# Designing a minibinder against MraZ

The target is the transcriptional regulator MraZ from Chitinophagaceae.

Target sequence: MASVYGEYKVSMDAKGRLLVPADFRKQLPETDVHTYVVKRGLDNCLTLYILSEWEKLSQQLDEMSAFNPKVQKFKRLFLDGINLVEVDSAGRILIPKPLQEFAGLNKEIVFWAQGNKVEIWDKARKEQYIADQQSEEEDLANELFN

Starting minibinder: SLTDGFTEEDRKMFDLIGDIILAAINSGIKLDKDKSVIVDGKSYNESDLYDLLDEFVDRIDSR

Predicted complex (target, then binder):
């Protein structure tokens, strides 16, 4: 089980290609360095799965869905929302245009491995998200202590 | 894509369900009524997972 950690700053080119960080790839089994799974994530970031972890998740959904129509529907939505991306000879992946637009990706990217998943953020958007979260926490704390 | 029309709340529930399943896989835990996993500081057992699945699908189907 690959629990991979790290926050990496990478550049995205005009076509939407970004280099998968070498230090991230070094932590992966050989079988997991060629293809990744990317989808829309929370707070307008992207989620990236290592292929083997996505396959395990997909297999678990198969097992849960055998006689459960609601799990079957969830699984269909889950499979529809993913994009397979292959690493090119230069070590880059191409982020599909709709996902670039969803996440507002523009040149400076944060690739954030959190153990069980990776988030891909526009750097400026992540900085704004953090600032907004801090403001919301301060507002909530003020309300609770009055 | 079928997920393009998700509201923020839809996506939150969708991703949480996936995160619970993945957390169980990564922990080697098979969820049941007694076993749970932690996601974002909150505990989820098998019943919680299926309640979330039920609620999520009902939200999607109601539109």
């Amino acid at each position: 089980m690959a629990s991979v950690y790290g926050e990496y700053k990478v550049s995205m080119d005009a076509k939407g290609r970004l280099l998968v960080p070498a230090d991230f790839r070094k932590q992966l089994p050989e079988t997991d360095v060629h293809t990744y799974v990317v989808k829309r994530g929370l707070d307008n970031c992207l989620t990236l799965y290592i292929l083997s972890e996505w396959e395990k998740l997909s297999q678990q959904l198969d097992e849960m869905s055998a006689f459960n129509p609601k799990v079957q529907k969830f699984k269909r939505l889950f499979l529809d929302g993913i994009n397979l991306v292959e690493v090119d000879s230069a070590g880059r992946i191409l982020i599909p245009k709709p996902l670039q637009e969803f996440a507002g990706l523009n040149k400076e990217i944060v690739f954030w491995a959190q153990g069980n998943k990776v988030e891909i953020w526009d750097k400026a958007r992540k900085e704004q998200y953090i600032a907004d979260q801090q403001s919301e926490e301060e507002d909530l704390a003020n309300e609770l202590f009055n | 894509s079928l997920t393009d029309g998700f509201t923020e709340e839809d996506r939150k529930m969708f991703d949480l369900i996936g995160d619970i399943i993945l957390a169980a896989i990564n922990s080697g835990i098979k969820l049941d009524k007694d076993k749970s996993v932690i996601v974002d500081g909150k505990s989820y057992n098998e019943s919680d997972l299926y309640d979330l699945l039920d609620e999520f699908v009902d939200r999607i189907d109601s539109r």

The structures are modeled rather than measured, so every effect on binding is a prediction.

## L2I/I25E

Relative to the starting design, which is the first template, L2I/I25E is not predicted to alter association with the target. In the binder's N-terminal loop, Ile2 keeps leucine's contact with target Leu77 and its backbone hydrogen bond to target Asp80, though it fits less closely against that aspartate. In helix 1, Glu25 still meets target Gln60 but loses isoleucine's contact with target Lys56. Neither mutation is retained.

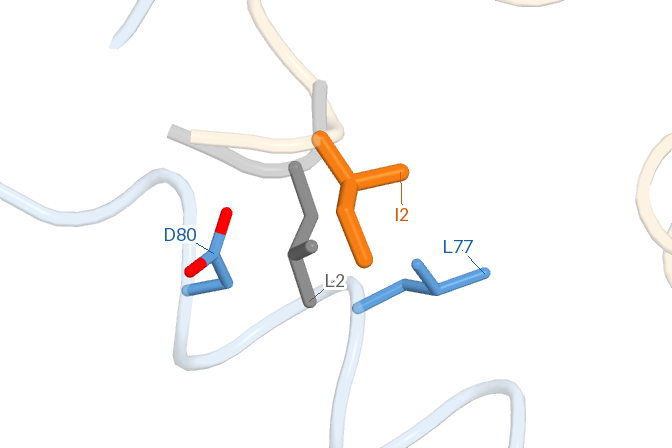
L2I beside target Leu77 and Asp80, with the old side chain gray, the new one orange and target residues blue. Here and below, any dashes link polar atoms that lie close in one sampled model; the text goes by what most predictions agree on, which may be fewer bonds.

## T3R/D54E

With T3R/D54E, predicted binding deteriorates versus the template. The binder's loop residue Thr3 only grazes the target. Arg3 reaches target Leu42 and hydrogen-bonds to the backbone of target Arg40, but brings a positive charge near target Lys39. Binder Asp4 also loses its salt bridge to Arg40. In helix 2, Glu54 stays against target Lys70 and adds a hydrogen bond to target Asn68. The disturbed charge pairing may outweigh the new bonds, and both mutations are dropped.

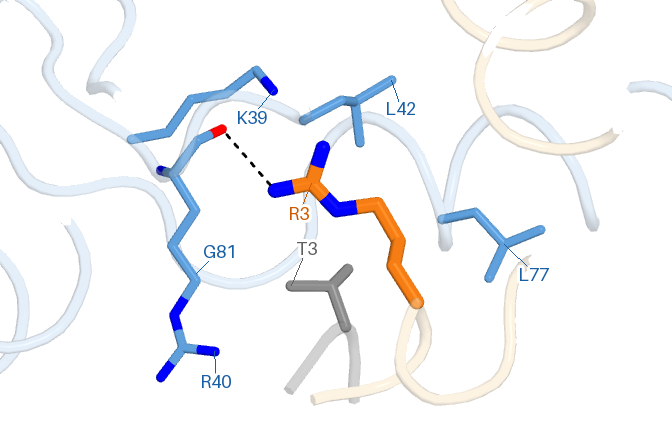
T3R with target Lys39, Arg40, Leu42, Leu77 and Gly81.

## E8Q/L53I

The E8Q/L53I mutant's predicted affinity rises above that of the template. Glu8, in binder helix 1, places a negative charge near target Asp43. Glutamine is similar in size but neutral, and replaces this repulsion with a hydrogen bond. In helix 2, Ile53 trades leucine's contact with target Phe74 for contacts with target Lys70 and Val71. Relief of repulsion is a plausible cause, although either mutation could contribute. This mutant becomes the template.

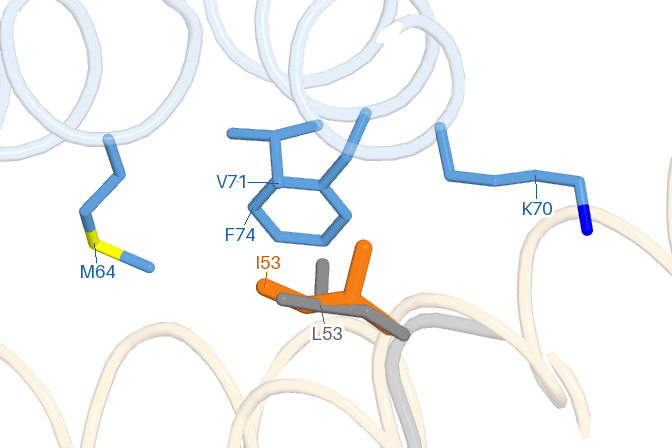
L53I among target Met64, Lys70, Val71 and Phe74.

## S1D/Q8K

According to the model, S1D/Q8K likely has no effect on binding. At the binder's N-terminus, Ser1 hydrogen-bonds to target Asp80. Asp1 instead forms a salt bridge with target Arg40, at the price of a like charge near Asp80. Binder Lys8 turns the hydrogen bond with target Asp43 into a salt bridge. Ion pairs must repay the cost of shedding water, which may explain why they bring no net gain here. The template stands.

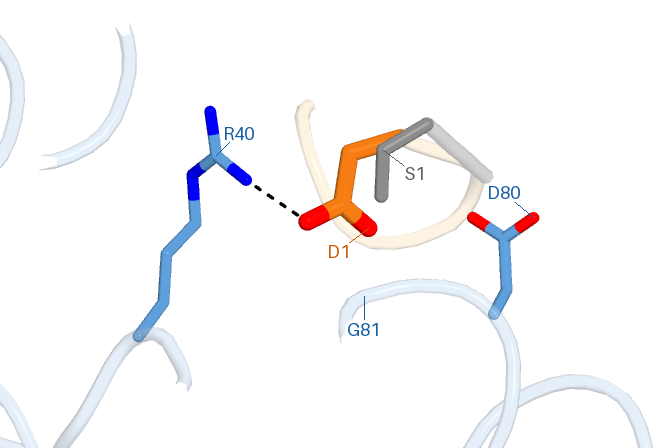
S1D near target Arg40, Asp80 and Gly81.

## I21L/D61W

The I21L/D61W mutant is predicted to bind worse than the template. Ile21, in binder helix 1, rests against target Gln60, Leu61 and Met64. Leucine branches farther from the backbone, and gains target Leu57 while losing Met64. In helix 2, Trp61 lies against target Lys73 and Leu77 but cannot reproduce aspartate's salt bridge to Lys73. Either loss could be responsible, and neither mutation is kept.

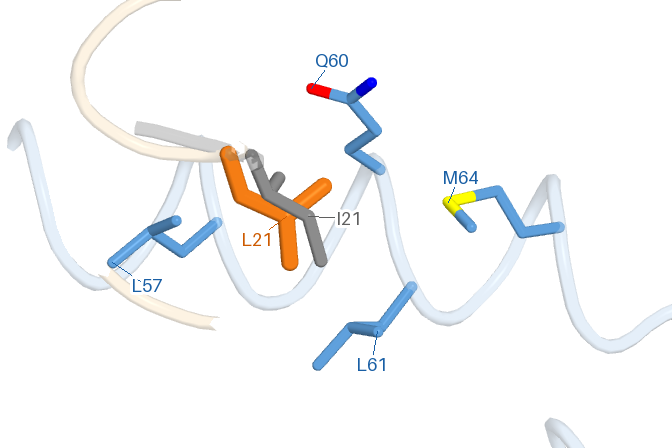
I21L against target Leu57, Gln60, Leu61 and Met64.

## R11Q/D61S

Relative to the template, R11Q/D61S is expected to weaken the association. Despite a like charge nearby, the long Arg11 side chain in binder helix 1 nestles against target Arg40, Gly41, Leu42 and Phe102. The shorter Gln11 makes only glancing contacts. Binder Ser61 reduces the salt bridge with target Lys73 to a hydrogen bond. Both mutants lacking Asp61 fare worse, which suggests that its charge matters, but each carries a second mutation. The template is unchanged.

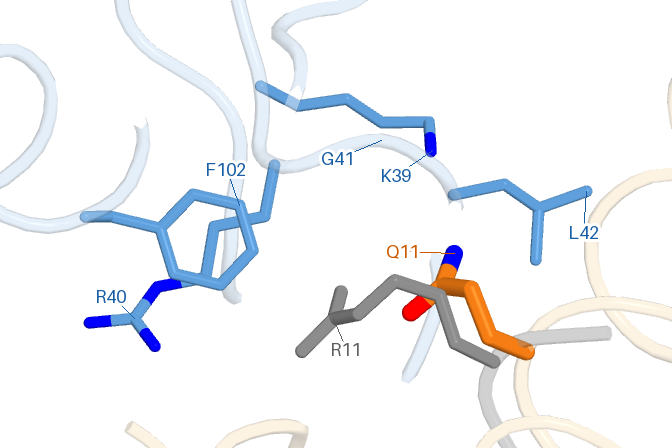
R11Q with target Lys39, Arg40, Gly41, Leu42 and Phe102.

## I53V/D54R

With I53V/D54R, modeled binding holds steady. In binder helix 2, Val53 is a carbon smaller than isoleucine but preserves its contacts with target Lys70 and Val71. Binder Asp54 only brushes Lys70 in this template, whereas Arg54 lies against it. That a charge reversal is tolerated suggests that position 54 contributes little electrostatically. The mutations are not carried forward.

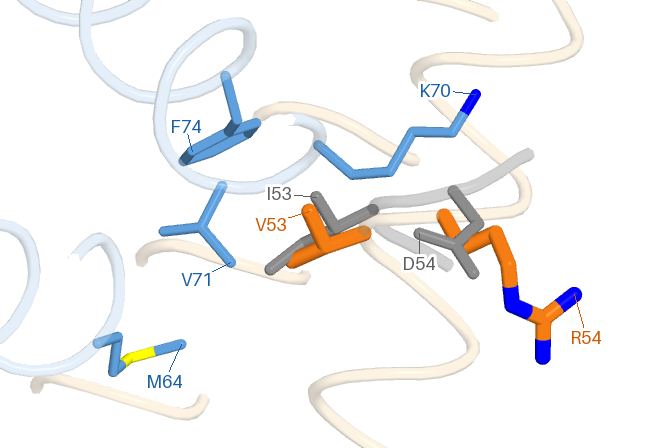
I53V/D54R beside target Met64, Lys70, Val71 and Phe74.

## L22F/V57S

The L22F/V57S mutant's affinity probably sinks below the template's, according to the model. In binder helix 1, Phe22 meets the same target residues as leucine, Tyr49, Glu53 and Leu57, so its bulk adds no new partner. In helix 2, Val57 fits against target Lys70, Lys73 and Phe74, while the small, polar Ser57 retains only Lys70. Lost nonpolar contact is a likely cost, though the phenylalanine may also contribute. Both mutations are discarded.

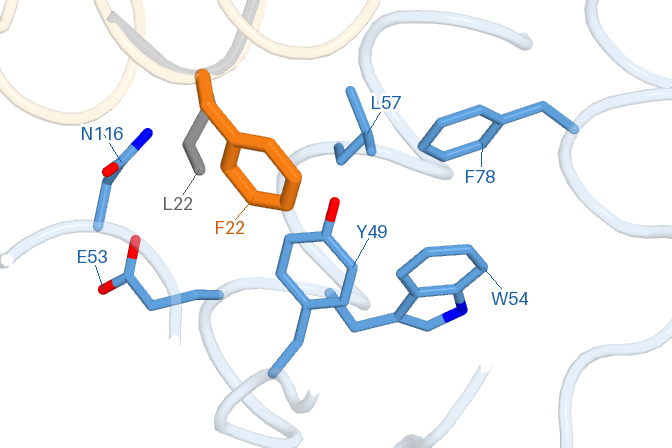
L22F among target Tyr49, Glu53, Trp54, Leu57, Phe78 and Asn116.

## R11W

From what the model says, R11W likely diminishes binding. Binder Trp11 remains against target Arg40 but loses arginine's close contacts with target Gly41, Leu42 and Phe102. Binder Leu2 also parts from target Leu77, and binder Gln8 loses its hydrogen bond to target Asp43. Glutamine and tryptophan both remove the like charge at position 11 without a better outcome, suggesting that arginine's reach and flexibility outweigh the repulsion. Arg11 stays.

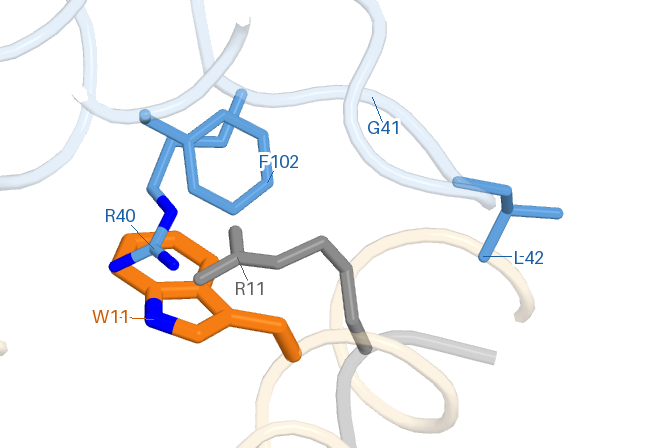
R11W with target Arg40, Gly41, Leu42 and Phe102.

## L22T

The L22T mutant's computed binding is judged worse than the template's. Binder Leu22 sits snugly against target Tyr49, Glu53 and Leu57, whereas the shorter, more polar threonine only skims Tyr49, Leu57 and Asn116. The hydrogen bond from binder Gln8 to target Asp43 also disappears. This single mutation shows that position 22 matters in the model, probably because leucine fills the site well. Leu22 is retained.

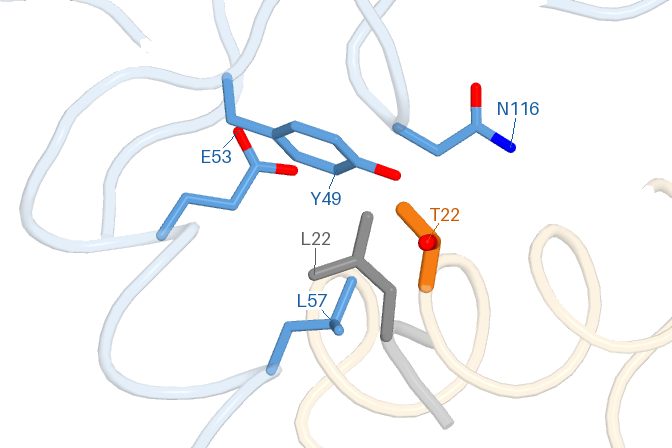
L22T near target Tyr49, Glu53, Leu57 and Asn116.

## S1R/V57Y

Relative to the template, S1R/V57Y is predicted to weaken the association greatly. Binder Arg1 exchanges serine's hydrogen bond to target Asp80 for bonds to target Asn83 and the backbone of Asp80 and Ile82. Binder Tyr57 leaves target Lys70, lies against target Lys73, Phe74 and Leu77, and hydrogen-bonds to the backbone of Lys73 and Phe74.

Elsewhere, binder Asp4 loses its salt bridge to target Arg40, and binder Gln8 its bond to target Asp43. The large ring may force the binder to sit differently, though Arg1 could share the blame. The template stands.

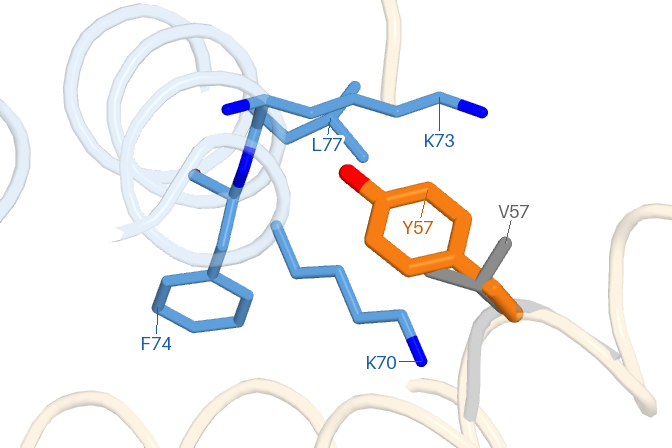
V57Y with target Lys70, Lys73, Phe74 and Leu77, the old binder laid onto the new pose.

## D54R/D58E

With D54R/D58E, predicted binding stays level with the template. In binder helix 2, Arg54 again lies against target Lys70, while the longer Glu58 gives up aspartate's salt bridge to that lysine. Binder Ile21 loses contact with target Met64, and binder Phe56 with target Leu77. The contacts do not explain why these losses carry no apparent cost. Neither mutation is adopted.

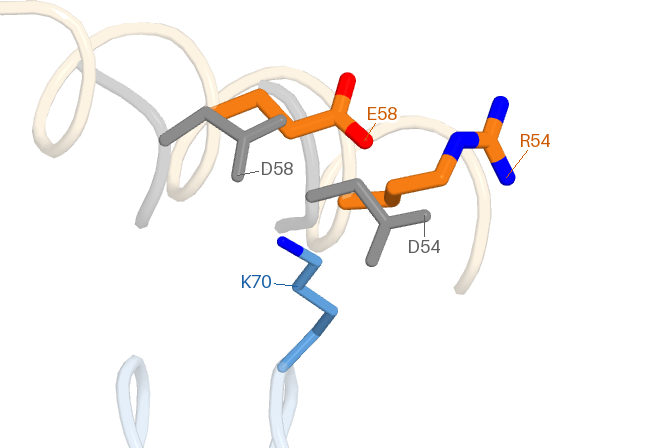
D54R/D58E beside target Lys70.

## K12N/L22I

The K12N/L22I mutant's modeled affinity falls below the template's. In binder helix 1, Asn12 hardly reaches target Leu42, much like the lysine it replaces. Binder Ile22 keeps target Tyr49 and Leu57 but exchanges Glu53 for Asn116. Isoleucine is as large and nonpolar as leucine, so shape may matter here, although K12N prevents a firm attribution. The template is kept.

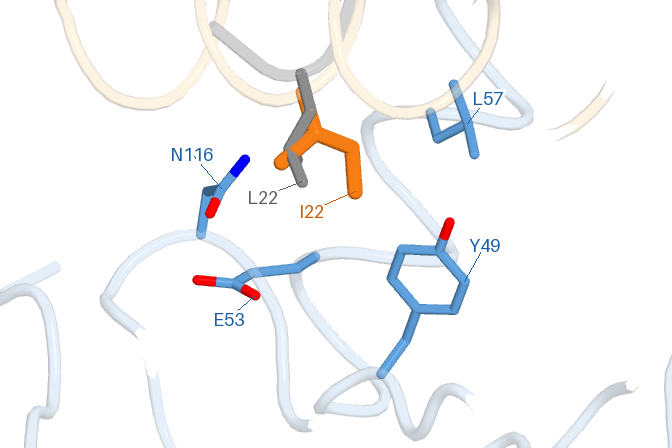
L22I among target Tyr49, Glu53, Leu57 and Asn116.

## G18A

According to the model, G18A likely enhances binding. Gly18, in binder helix 1, makes only faint contact with target Leu57. Alanine adds a methyl group that lightly touches target Tyr49, Leu57 and Phe78, while binder Ile25 loses contact with Leu57. The methyl may fill a small hydrophobic gap. Alanine also favors a helix more than glycine does, and may steady the binding conformation. This mutant becomes the template.

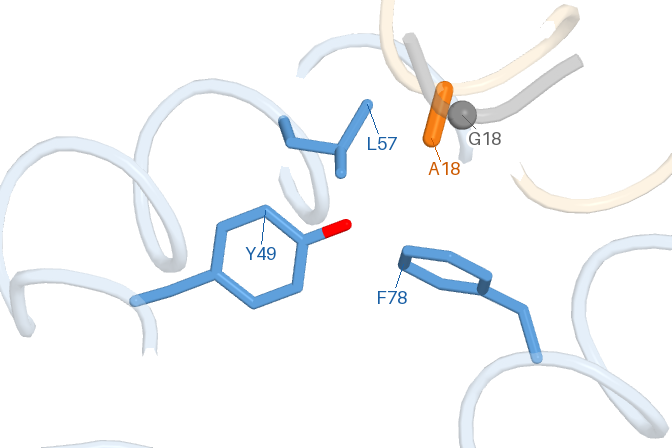
G18A facing target Tyr49, Leu57 and Phe78.

## D15S/I17L

The D15S/I17L mutant is expected to bind worse than the new template. In binder helix 1, Ser15 touches target Leu42 but forfeits aspartate's salt bridge to target Lys39. Binder Leu17 meets target Phe74 as isoleucine does. The missing salt bridge is the more evident explanation, although the mutations are not tested separately. Both are dropped.

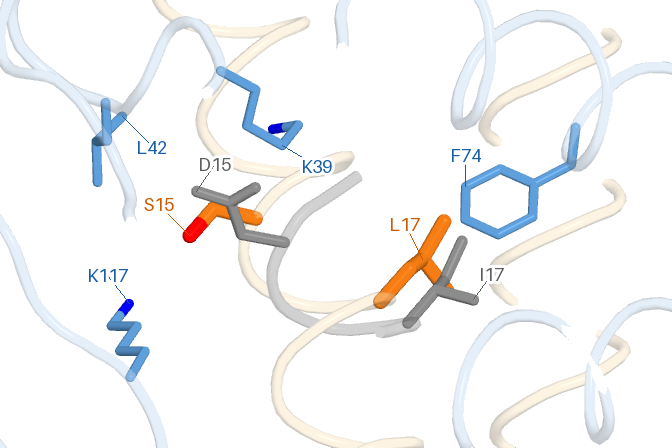
D15S/I17L with target Lys39, Leu42, Phe74 and Lys117.

## L22Y/Y50I

Relative to the template, L22Y/Y50I greatly weakens the predicted association. Binder Tyr22 keeps target Glu53 and Leu57 but trades Tyr49 for Asn116. In helix 2, the Tyr50 ring covers target Met64 and Val71, which the smaller Ile50 scarcely reaches. A new salt bridge from binder Lys30 to target Glu63 does not compensate. Poorer nonpolar fit on both helices may account for the size of the drop, and the template is unchanged.

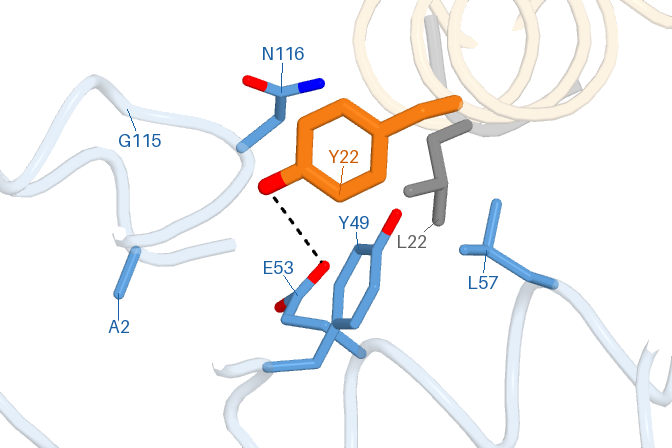
L22Y with target Tyr49, Glu53, Leu57 and Asn116.

## K12Y/F14M

With K12Y/F14M, predicted binding improves over the template. In binder helix 1, Tyr12 settles against target Leu42, offering a broad ring where lysine makes little contact. The flexible Met14 keeps phenylalanine's contacts with target Phe74 and Phe78 but gives up Leu77. Binder Thr3 gains a backbone hydrogen bond to target Asp80. Better coverage of Leu42 or an easier fit at position 14 could explain the gain. Both mutations are carried forward.

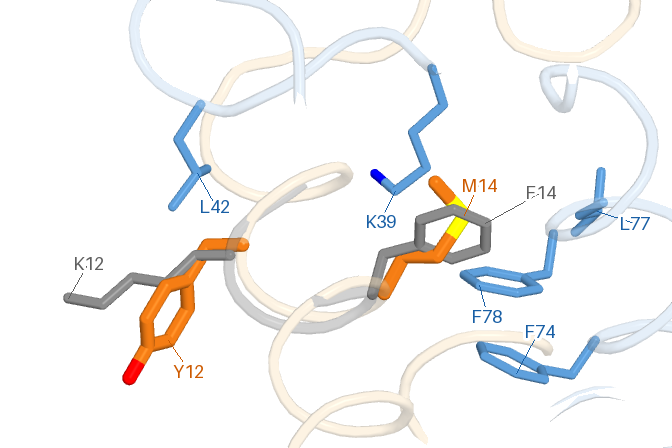
K12Y/F14M with target Lys39, Leu42, Phe74, Leu77 and Phe78.

## The final design

The best design carries E8Q/K12Y/F14M/G18A/L53I. It is predicted to bind far better than the starting design, and its interface is modeled with confidence.

Final minibinder: SLTDGFTQEDRYMMDLIADIILAAINSGIKLDKDKSVIVDGKSYNESDLYDLIDEFVDRIDSR

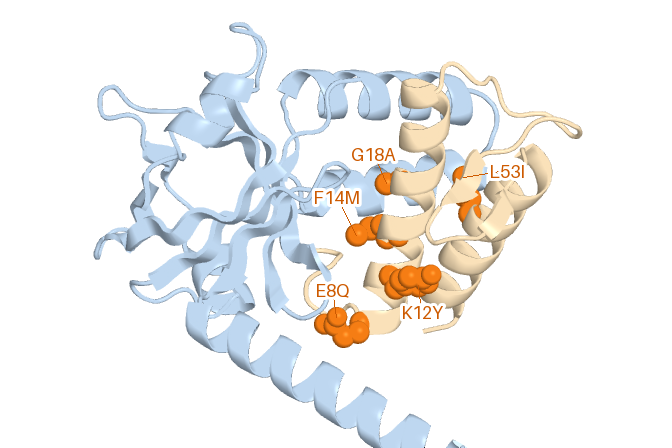
The final complex, with the target pale blue, the binder pale orange and side chains that differ from the start as orange spheres.

## What MraZ wants from a binder

The predictions favor close-fitting nonpolar side chains against the target's helices. Binder Met14, Ile17, Phe56 and Val57 surround target Phe74. Binder Ala18 fits against target Leu57 and Phe78 in the final model, and leucine is preferred at neighboring position 22. Binder Ile21 and the Tyr50 ring cover target Met64, while a branched residue at binder position 53 meets target Val71.

Around this core, the predictions favor a long, flexible Arg11 in the binder, Tyr12 against target Leu42, and a hydrogen-bond donor at position 8 facing target Asp43. They also favor keeping binder Asp4, Asp15 and Asp61 paired with target Arg40, Lys39 and Lys73, respectively, and the N-terminal loop bonded to target Asp80. Binder position 54 appears tolerant. Many of these preferences rest on paired mutations and remain tentative.

The models argue most directly against glycine at binder position 18, threonine at 22 and tryptophan at 11. Paired mutations also caution against an acid at 8, arginine at 3, rings at 22, a smaller residue at 50, and serine or tyrosine at 57. Extra hydrogen bonds and salt bridges are not predicted to make up for a poorer fit.